What a minibinder needs to bind the ribonuclease VapC

A tryptophan is the one aromatic residue in a patch of leucines, polar side chains and scattered charges on VapC, a ribonuclease from Alphaproteobacteria. This patch is the site considered here for a 94-residue minibinder. Every structure and binding effect below comes from computation, not experiment.

Target sequence: MIVDASVALQWLVQEDGSDAALALLDEGPLTAPDLIFPEVANGLWKKVQRGELQRLPDTLGRLGSILDRIEPTAPCLERATAIAVELRHSAYDCFYLALAEVMDDVVVTSDRKLLRRCADTAFAARLRTLGATA

Starting binder: MSDEELDDYLRYIGEVVPKYEISPIAFLKILVKIARKNGVEPAPGTREELERRLKEAVAKGDKREAVAAAAALQKDHEDDEELAEEILEALAKL

In silico complex, binder last:
Amino acid sequence: MIVDASVALQWLVQEDGSDAALALLDEGPLTAPDLIFPEVANGLWKKVQRGELQRLPDTLGRLGSILDRIEPTAPCLERATAIAVELRHSAYDCFYLALAEVMDDVVVTSDRKLLRRCADTAFAARLRTLGATA
Amino acid sequence: MSDEELDDYLRYIGEVVPKYEISPIAFLKILVKIARKNGVEPAPGTREELERRLKEAVAKGDKREAVAAAAALQKDHEDDEELAEEILEALAKL
Repeated sequence: MIVDASVALQWLVQEDGSDAALALLDEGPLTAPDLIFPEVANGLWKKVQRGELQRLPDTLGRLGSILDRIEPTAPCLERATAIAVELRHSAYDCFYLALAEVMDDVVVTSDRKLLRRCADTAFAARLRTLGATA
Repeated sequence: MSDEELDDYLRYIGEVVPKYEISPIAFLKILVKIARKNGVEPAPGTREELERRLKEAVAKGDKREAVAAAAALQKDHEDDEELAEEILEALAKL
């Protein structure tokens, strides 16, 4: 399965979804594009700016060790851009959709905006809500 | 894969255990994931046997056996925060 920054943040910072995110560690191989690292860094920076986080999580430097595969984003550039234009959605999220197509896999996410954007499209089949039961 | 990722994480646990900035349960679940990536499976046994194996492995400096016992204890007692703290404190002595 592919995980995004919303899931990774719930591994690193205790949040309402953290139990569901930690359960993924037992479900099988975890893949992410290398884009996940700057996205996690930006998410943590925002939490600090908002007063939601007072210091960086101790496990931050270990995110790469949690992942089984880290994929380069360059091969997904053309497809991710085409998806972003089609969906009228942030290109960053569309790299995850492009990677999911290439790997014939799904993206596990807690990002409600991404889930809503894709709900009535063919891309809905490439998304799984974190904590949803099949 | 070498034991390098496992060794790095064990050293990291030893550095942060006195501070406890994140749940002990989360630290152990991450350790179990890294251990599985590096070919360390949970050891068999009862809770008492596994606690003894953990202590003995730590005393001998046997990192893989210590982690195998810790992984089994974590999987059998996923929500036991006090046990998770005890396991991390033992592993920090490696």

The starting binder cannot be placed on the target with confidence. Each trial changes the binder and is compared with the reference, the best design so far.

1. Is Lys33 to Arg, together with Arg36 to Asp, a predicted upgrade? No, a downgrade. In the binder's second helix, one change keeps a positive charge and the other reverses one. Neither design has a reliable pose, so contacts cannot assign the blame.

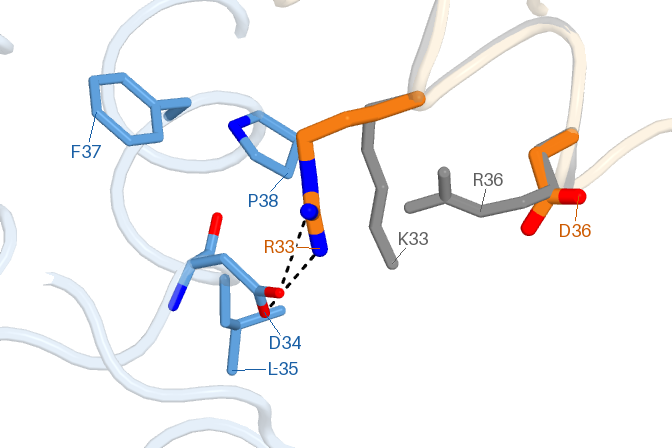
Lys33 to Arg and Arg36 to Asp near target Asp34, Leu35, Phe37 and Pro38, with the old binder laid onto the new pose, old side chains gray, new ones orange and target residues blue. Throughout, dashed lines are the polar contacts of just the one model drawn; only those that persist from model to model count as bonds in the text.

2. How would you classify the predicted effect of Arg36 to Tyr with Lys75 to Val: enhancing, neutral or detrimental? Detrimental. The second and fourth helices each give up a positive charge. The binder's placement stays uncertain, so no particular contact explains the decline.

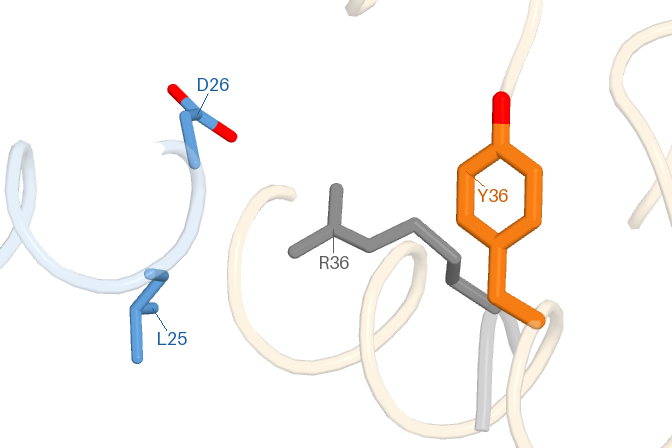
Arg36 to Tyr, with target Leu25 and Asp26.

3. Is the Tyr20 to Leu variant expected to keep, gain or lose binding? It is likely to keep it. This loop position trades an aromatic ring for a smaller aliphatic group, and the pose remains unresolved. The starting design stays the reference.

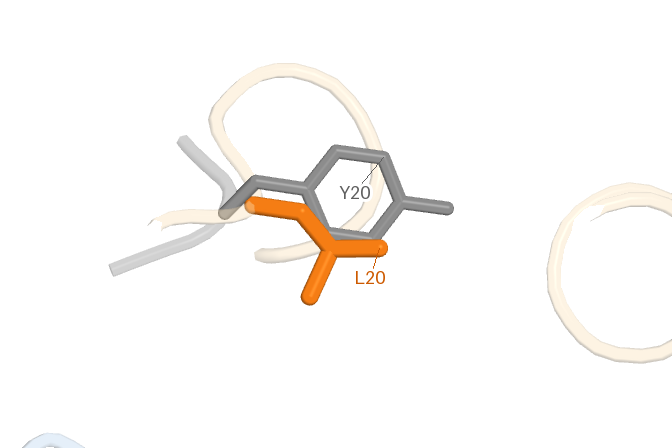
Tyr20 to Leu, with no target residue close enough to draw.

4. Suppose someone swapped in Lys33 to Arg alone. Would that be a predicted upgrade? No, a downgrade. Arginine keeps the charge but ends in a broader, flatter group. No trustworthy pose shows why that matters, but this change could account for some of the loss in trial 1.

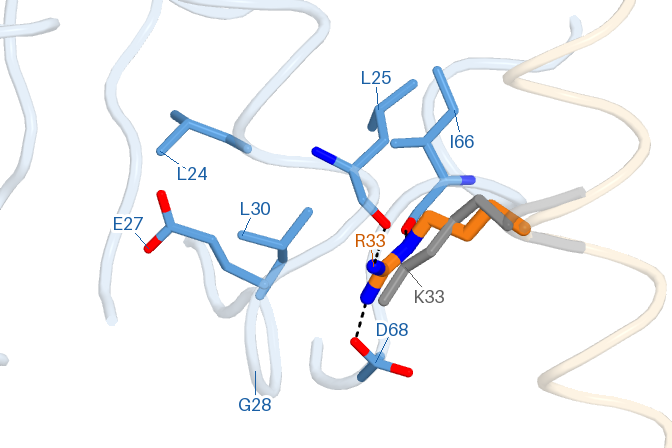
Lys33 to Arg, with target residues including Leu25, Leu30, Ile66 and Asp68.

5. What happens to predicted binding when the binder carries Val17 to Ile and Glu78 to Lys? It probably stays level. Both positions lie in loops. The variant can be placed on the target, but Ile17 finds no lasting partner and Lys78 only grazes target Asp26, despite their opposite charges. Neither change is kept.

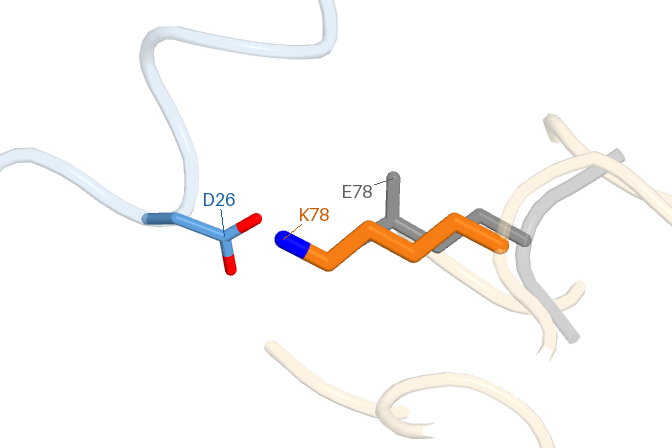
Glu78 to Lys, with target Asp26.

6. Is Ile30 to Gln with Lys33 to Val an upgrade in the predictions? No, a downgrade. The second helix swaps a hydrophobic side chain for a polar one and, a turn later, a long charged one for a short hydrophobic one. With no dependable pose, their effects cannot be separated.

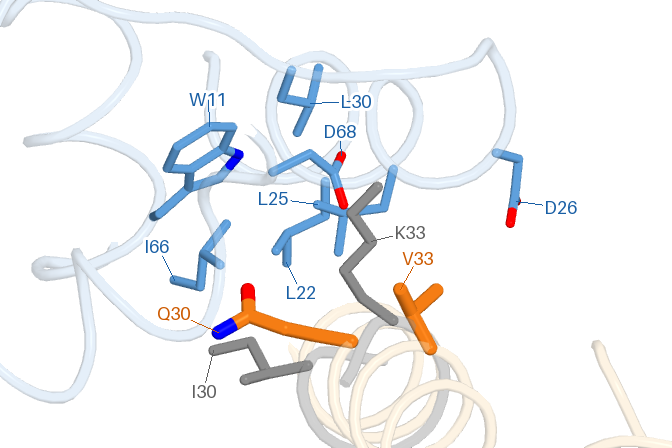
Ile30 to Gln and Lys33 to Val, with target residues including Trp11, Leu25, Ile66 and Asp68.

7. Is the computed effect of Arg36 to Lys enhancing, neutral or detrimental? Neutral. The pose is still uncertain. Unlike the earlier changes here, this one preserves the positive charge, which hints that charge matters at position 36, though both earlier trials included a second change.

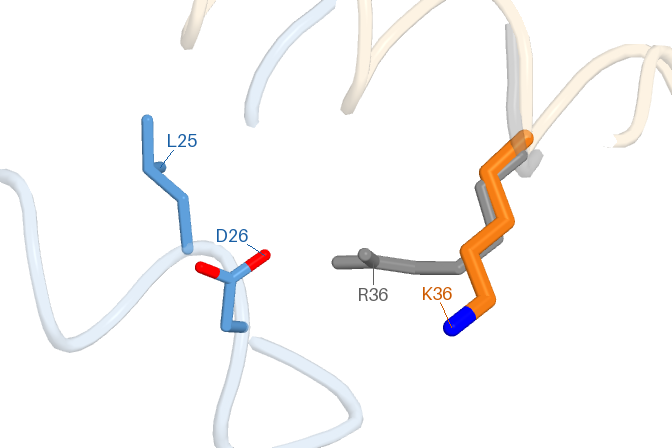
Arg36 to Lys, with target Leu25 and Asp26.

8. Should the variant with Ile22 to Leu and Ile30 to Tyr be expected to keep, gain or lose binding? It is likely to lose binding. The loop change merely moves a branch point, while the helix change adds a bulky ring. The latter is more drastic, but no credible pose identifies the cause.

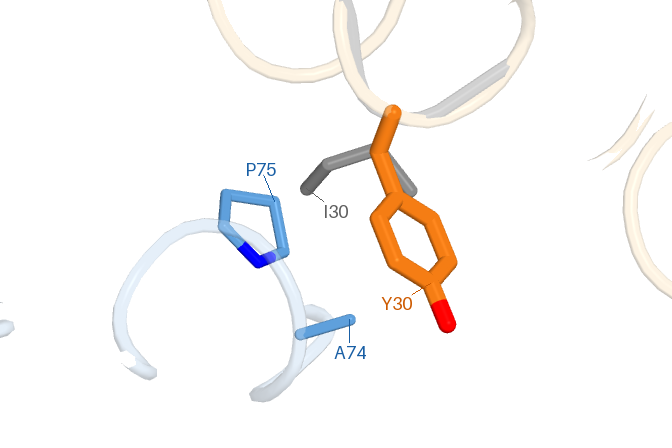
Ile30 to Tyr near target Ala74 and Pro75, with the old binder laid onto the new pose.

9. Suppose the binder took on Glu5 to Gly and Tyr9 to Phe. Would predicted binding get an upgrade? No, a downgrade. The first helix loses a charge and a hydroxyl. Glycine tends to loosen helices, which may contribute, but the placement is too uncertain to offer an explanation.

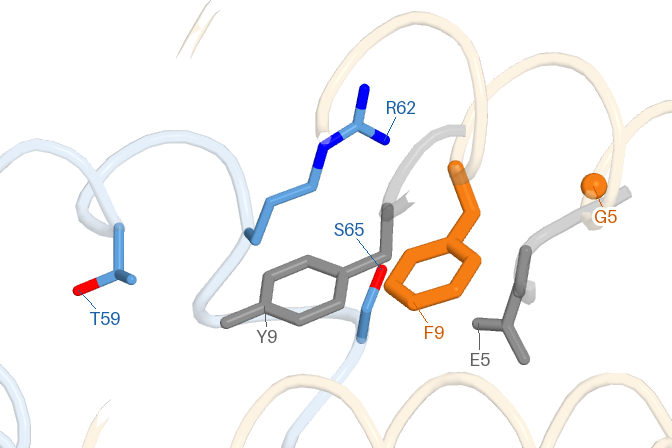
Glu5 to Gly and Tyr9 to Phe, with target Thr59, Arg62 and Ser65.

10. What happens to modelled binding with Ala26 to Val and Lys75 to Arg? It probably stays level. The second helix gains a little bulk and the fourth keeps its charge. The binder still finds no settled position, and the reference is unchanged.

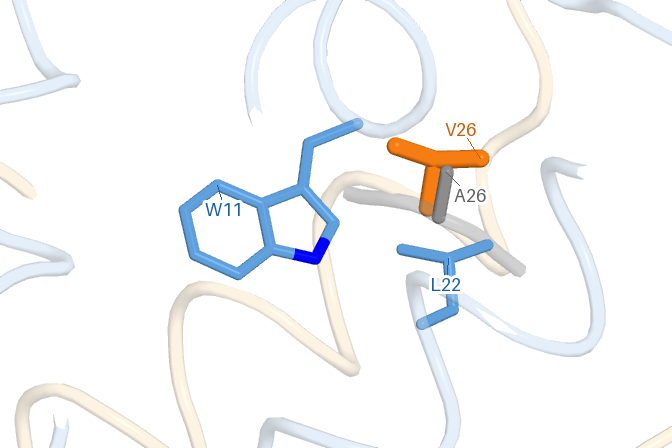
Ala26 to Val, with target Trp11 and Leu22.

11. Is Phe27 to Tyr a predicted upgrade? Yes, an upgrade. Where the reference has no reliable pose, this variant settles with Tyr27, in the second helix, against target Thr59. The added hydroxyl plausibly suits this polar stretch better than a bare ring, although no hydrogen bond from it appears in this design. The variant becomes the reference.

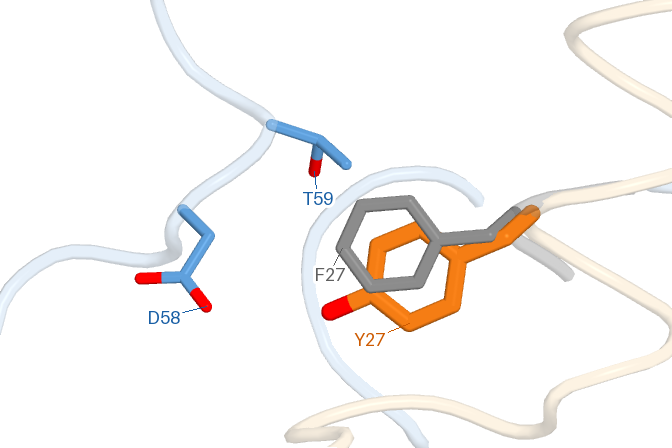
Phe27 to Tyr, with target Asp58 and Thr59.

12. How would you classify Tyr12 to His with Glu21 to Thr for predicted affinity? Strongly enhancing. In the first helix, Tyr12 rests on target Asp58, Thr59 and Arg62 and hydrogen-bonds to the backbone of the first two. The smaller His12 still packs on Asp58 and Arg62, and hydrogen-bonds to Thr59 and Arg62. In the loop, Glu21 forms a salt bridge with target Arg55 but sits near the like charge of Asp58, whereas neutral Thr21 packs on Asp58 and hydrogen-bonds to it.

Binder Tyr27 also shifts from target Thr59 to Asp58, adding a hydrogen bond, and binder Ile22 meets target Val13. A better-fitting polar network is the likely reason for the gain, though this trial cannot divide the credit. Both changes enter the reference.

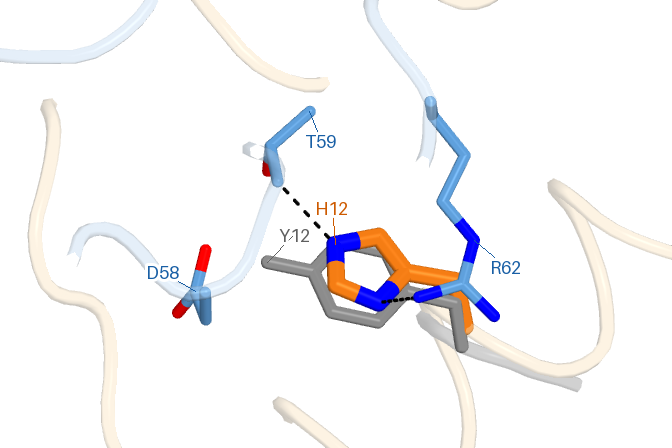
Tyr12 to His, with target Asp58, Thr59 and Arg62.

13. Is the Ile30 to Asp variant expected to keep, gain or lose binding? It is likely to lose a great deal. Ile30 packs against target Ile66, and with aspartate the binder no longer has a convincing pose. A charge is presumably costly against this hydrophobic surface. The declines with glutamine and tyrosine, though not isolated, also fit a need for an aliphatic side chain.

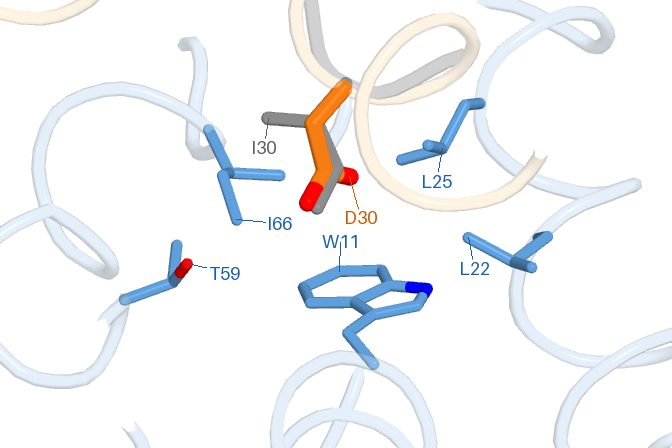
Ile30 to Asp near target Trp11, Leu22, Leu25, Thr59 and Ile66, with the variant laid onto the earlier design's pose.

14. Suppose someone swapped in Ile22 to Leu by itself. Would that be a predicted upgrade? No, more of a wash. Leucine keeps this loop position's contact with target Val13 and also reaches Gln14. Either hydrophobic shape seems to serve, which points toward Ile30 to Tyr as the trouble in trial 8. Ile22 stays.

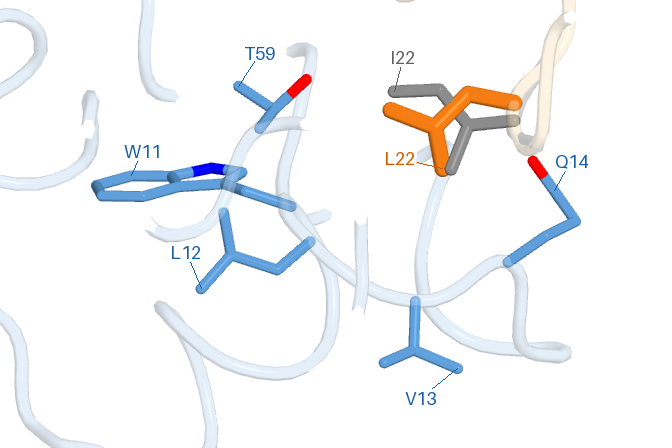
Ile22 to Leu, with target residues including Val13 and Gln14.

15. What happens to predicted binding when the binder carries Val17 to Lys and Tyr20 to Leu? It probably deteriorates sharply. Neither original loop residue holds a steady target contact, and afterward only Leu20 brushes target Asp58. Yet His12 loses its hydrogen bond to target Thr59, and Tyr27 slips from packing on target Asp58 to Thr59. New hydrogen bonds, from the Lys19 backbone to target Arg55 and from Thr21 to the target Asp58 backbone, do not compensate. The loop may help position its neighbors.

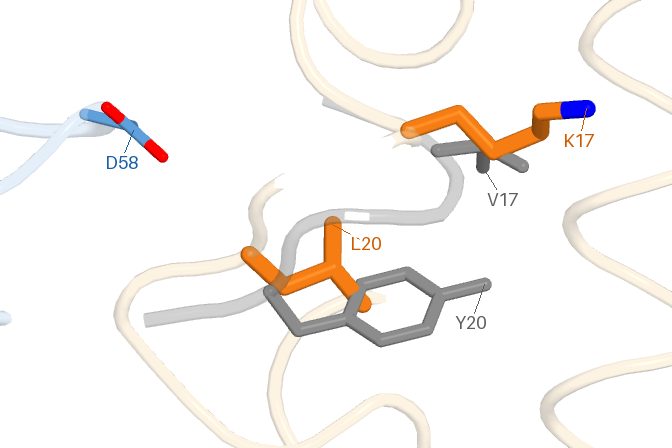
Val17 to Lys and Tyr20 to Leu, with target Asp58.

16. Is Val17 to Lys with Lys19 to Asn a predicted upgrade? No, a downgrade. Lys19 only skims target Asp58, while Asn19 bonds through its backbone to target Arg55, and Thr21 gains packing on target Arg55 and Pro57. However, His12 now merely rests on target Thr59, and Tyr27 and Lys37 lose their packing on target Asp58 and Asp68, respectively. Lys17, again without a steady partner, is common to this trial and the previous one, making it a suspect, though it is not tested alone.

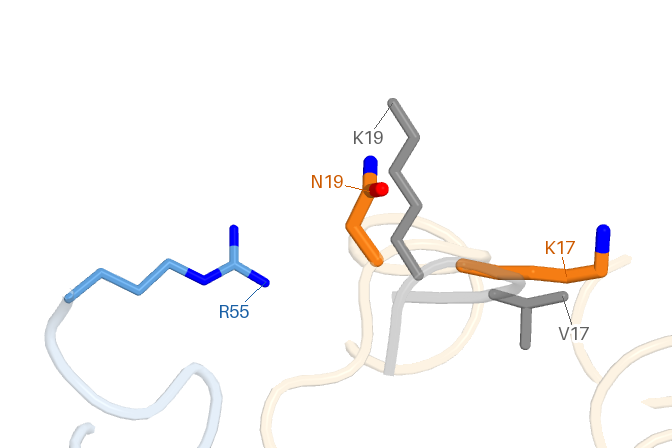
Val17 to Lys and Lys19 to Asn, with target Arg55.

17. Would you class the computed effect of Glu4 to Ala as enhancing, neutral or detrimental? Neutral. Neither residue maintains contact with the target, and both suit the first helix, so there seems little to gain or lose. The reference stands.

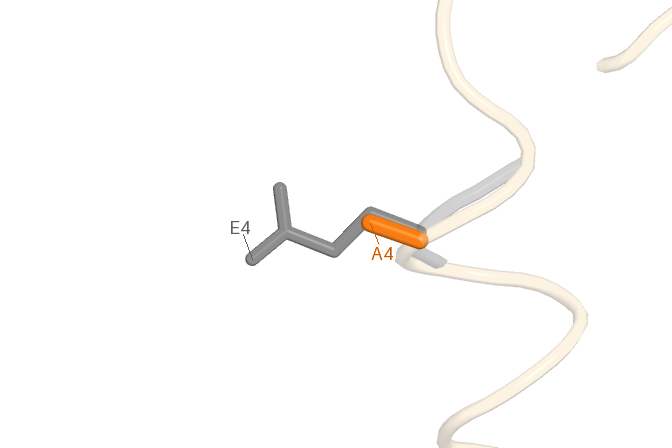
Glu4 to Ala, with no target residue close enough to draw.

18. Is the Thr21 to Glu variant expected to keep, gain or lose binding? It is likely to keep it. Threonine packs on and hydrogen-bonds to target Asp58. Glutamate keeps the packing, bonds to that residue's backbone and regains the salt bridge with target Arg55, but brings like charges together again. Binder Val16 loses contact with target Asp58, and Lys75 loses its salt bridge to target Asp26. Since this reversal is roughly neutral, His12 probably supplies most of the gain in trial 12. Thr21 stays.

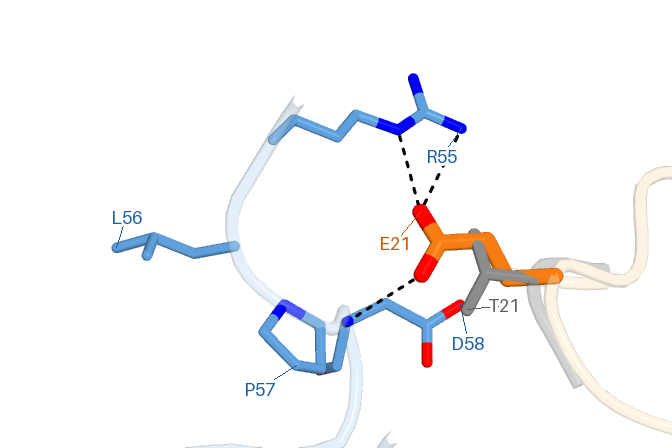
Thr21 to Glu, with target Arg55, Leu56, Pro57 and Asp58.

19. Suppose someone swapped in Tyr27 to Arg. Would that be a predicted upgrade? No, a large downgrade. Arginine replaces tyrosine's packing and hydrogen bond on target Asp58 with a salt bridge, and binder Lys29 gains another with target Asp26. But His12 loses its hydrogen bonds to target Thr59 and Arg62, and Thr21 loses its bond to target Asp58. The tyrosine apparently supports the surrounding network in a way a flexible, charged chain cannot.

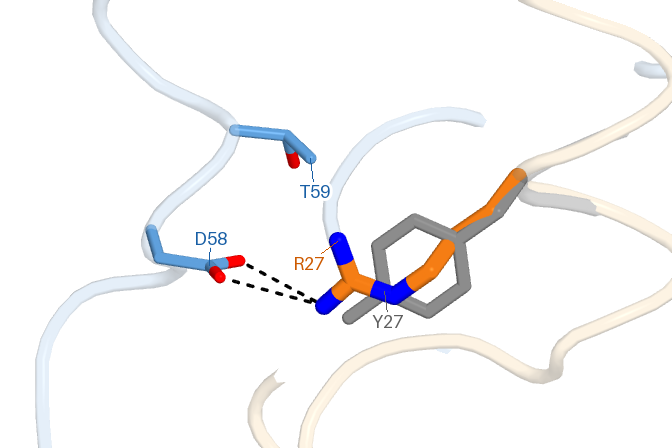
Tyr27 to Arg, with target Asp58 and Thr59.

The best design is that of trial 12, carrying Phe27 to Tyr, Tyr12 to His and Glu21 to Thr. It has a confidently modelled interface and is predicted to bind far better than the start.

Final binder: MSDEELDDYLRHIGEVVPKYTISPIAYLKILVKIARKNGVEPAPGTREELERRLKEAVAKGDKREAVAAAAALQKDHEDDEELAEEILEALAKL

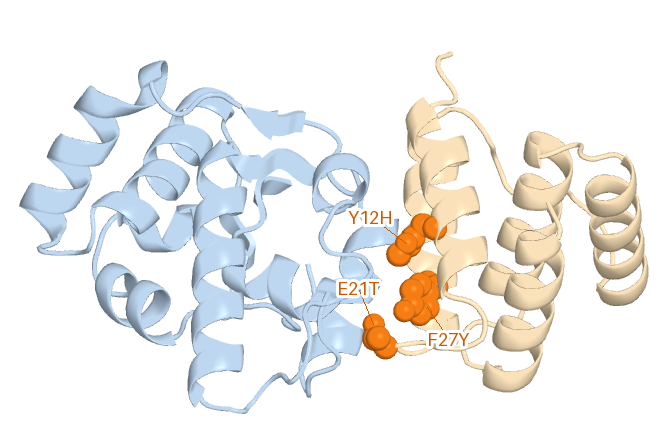
The final complex, with the target pale blue, the binder pale orange and side chains that differ from the start as orange spheres.

The predictions favor a binder that meets target Asp58, Thr59 and Arg62 with side chains able both to pack and to hydrogen-bond: histidine at 12, tyrosine at 27 and, less strictly, threonine or glutamate at 21. Binder Asp8 and Tyr9 add a salt bridge and packing on target Arg62. The hydrophobic surface calls for aliphatic partners, with isoleucine at 30 against target Ile66 and isoleucine or leucine at 22 against target Val13.

Positive charges complete the modelled interface. Binder Lys33 lies across target Leu25 and Leu30 and pairs with Asp68, Lys37 bonds to the backbone of target Ser65 and Leu67, and Arg36 and Lys75 pair with target Asp26. The predictions argue against aspartate at 30, arginine at 27 or 33 and, more tentatively, lysine at 17 or losing the positive charge at 36. They give no reward for new salt bridges that come at the expense of the hydrogen bonds around binder His12.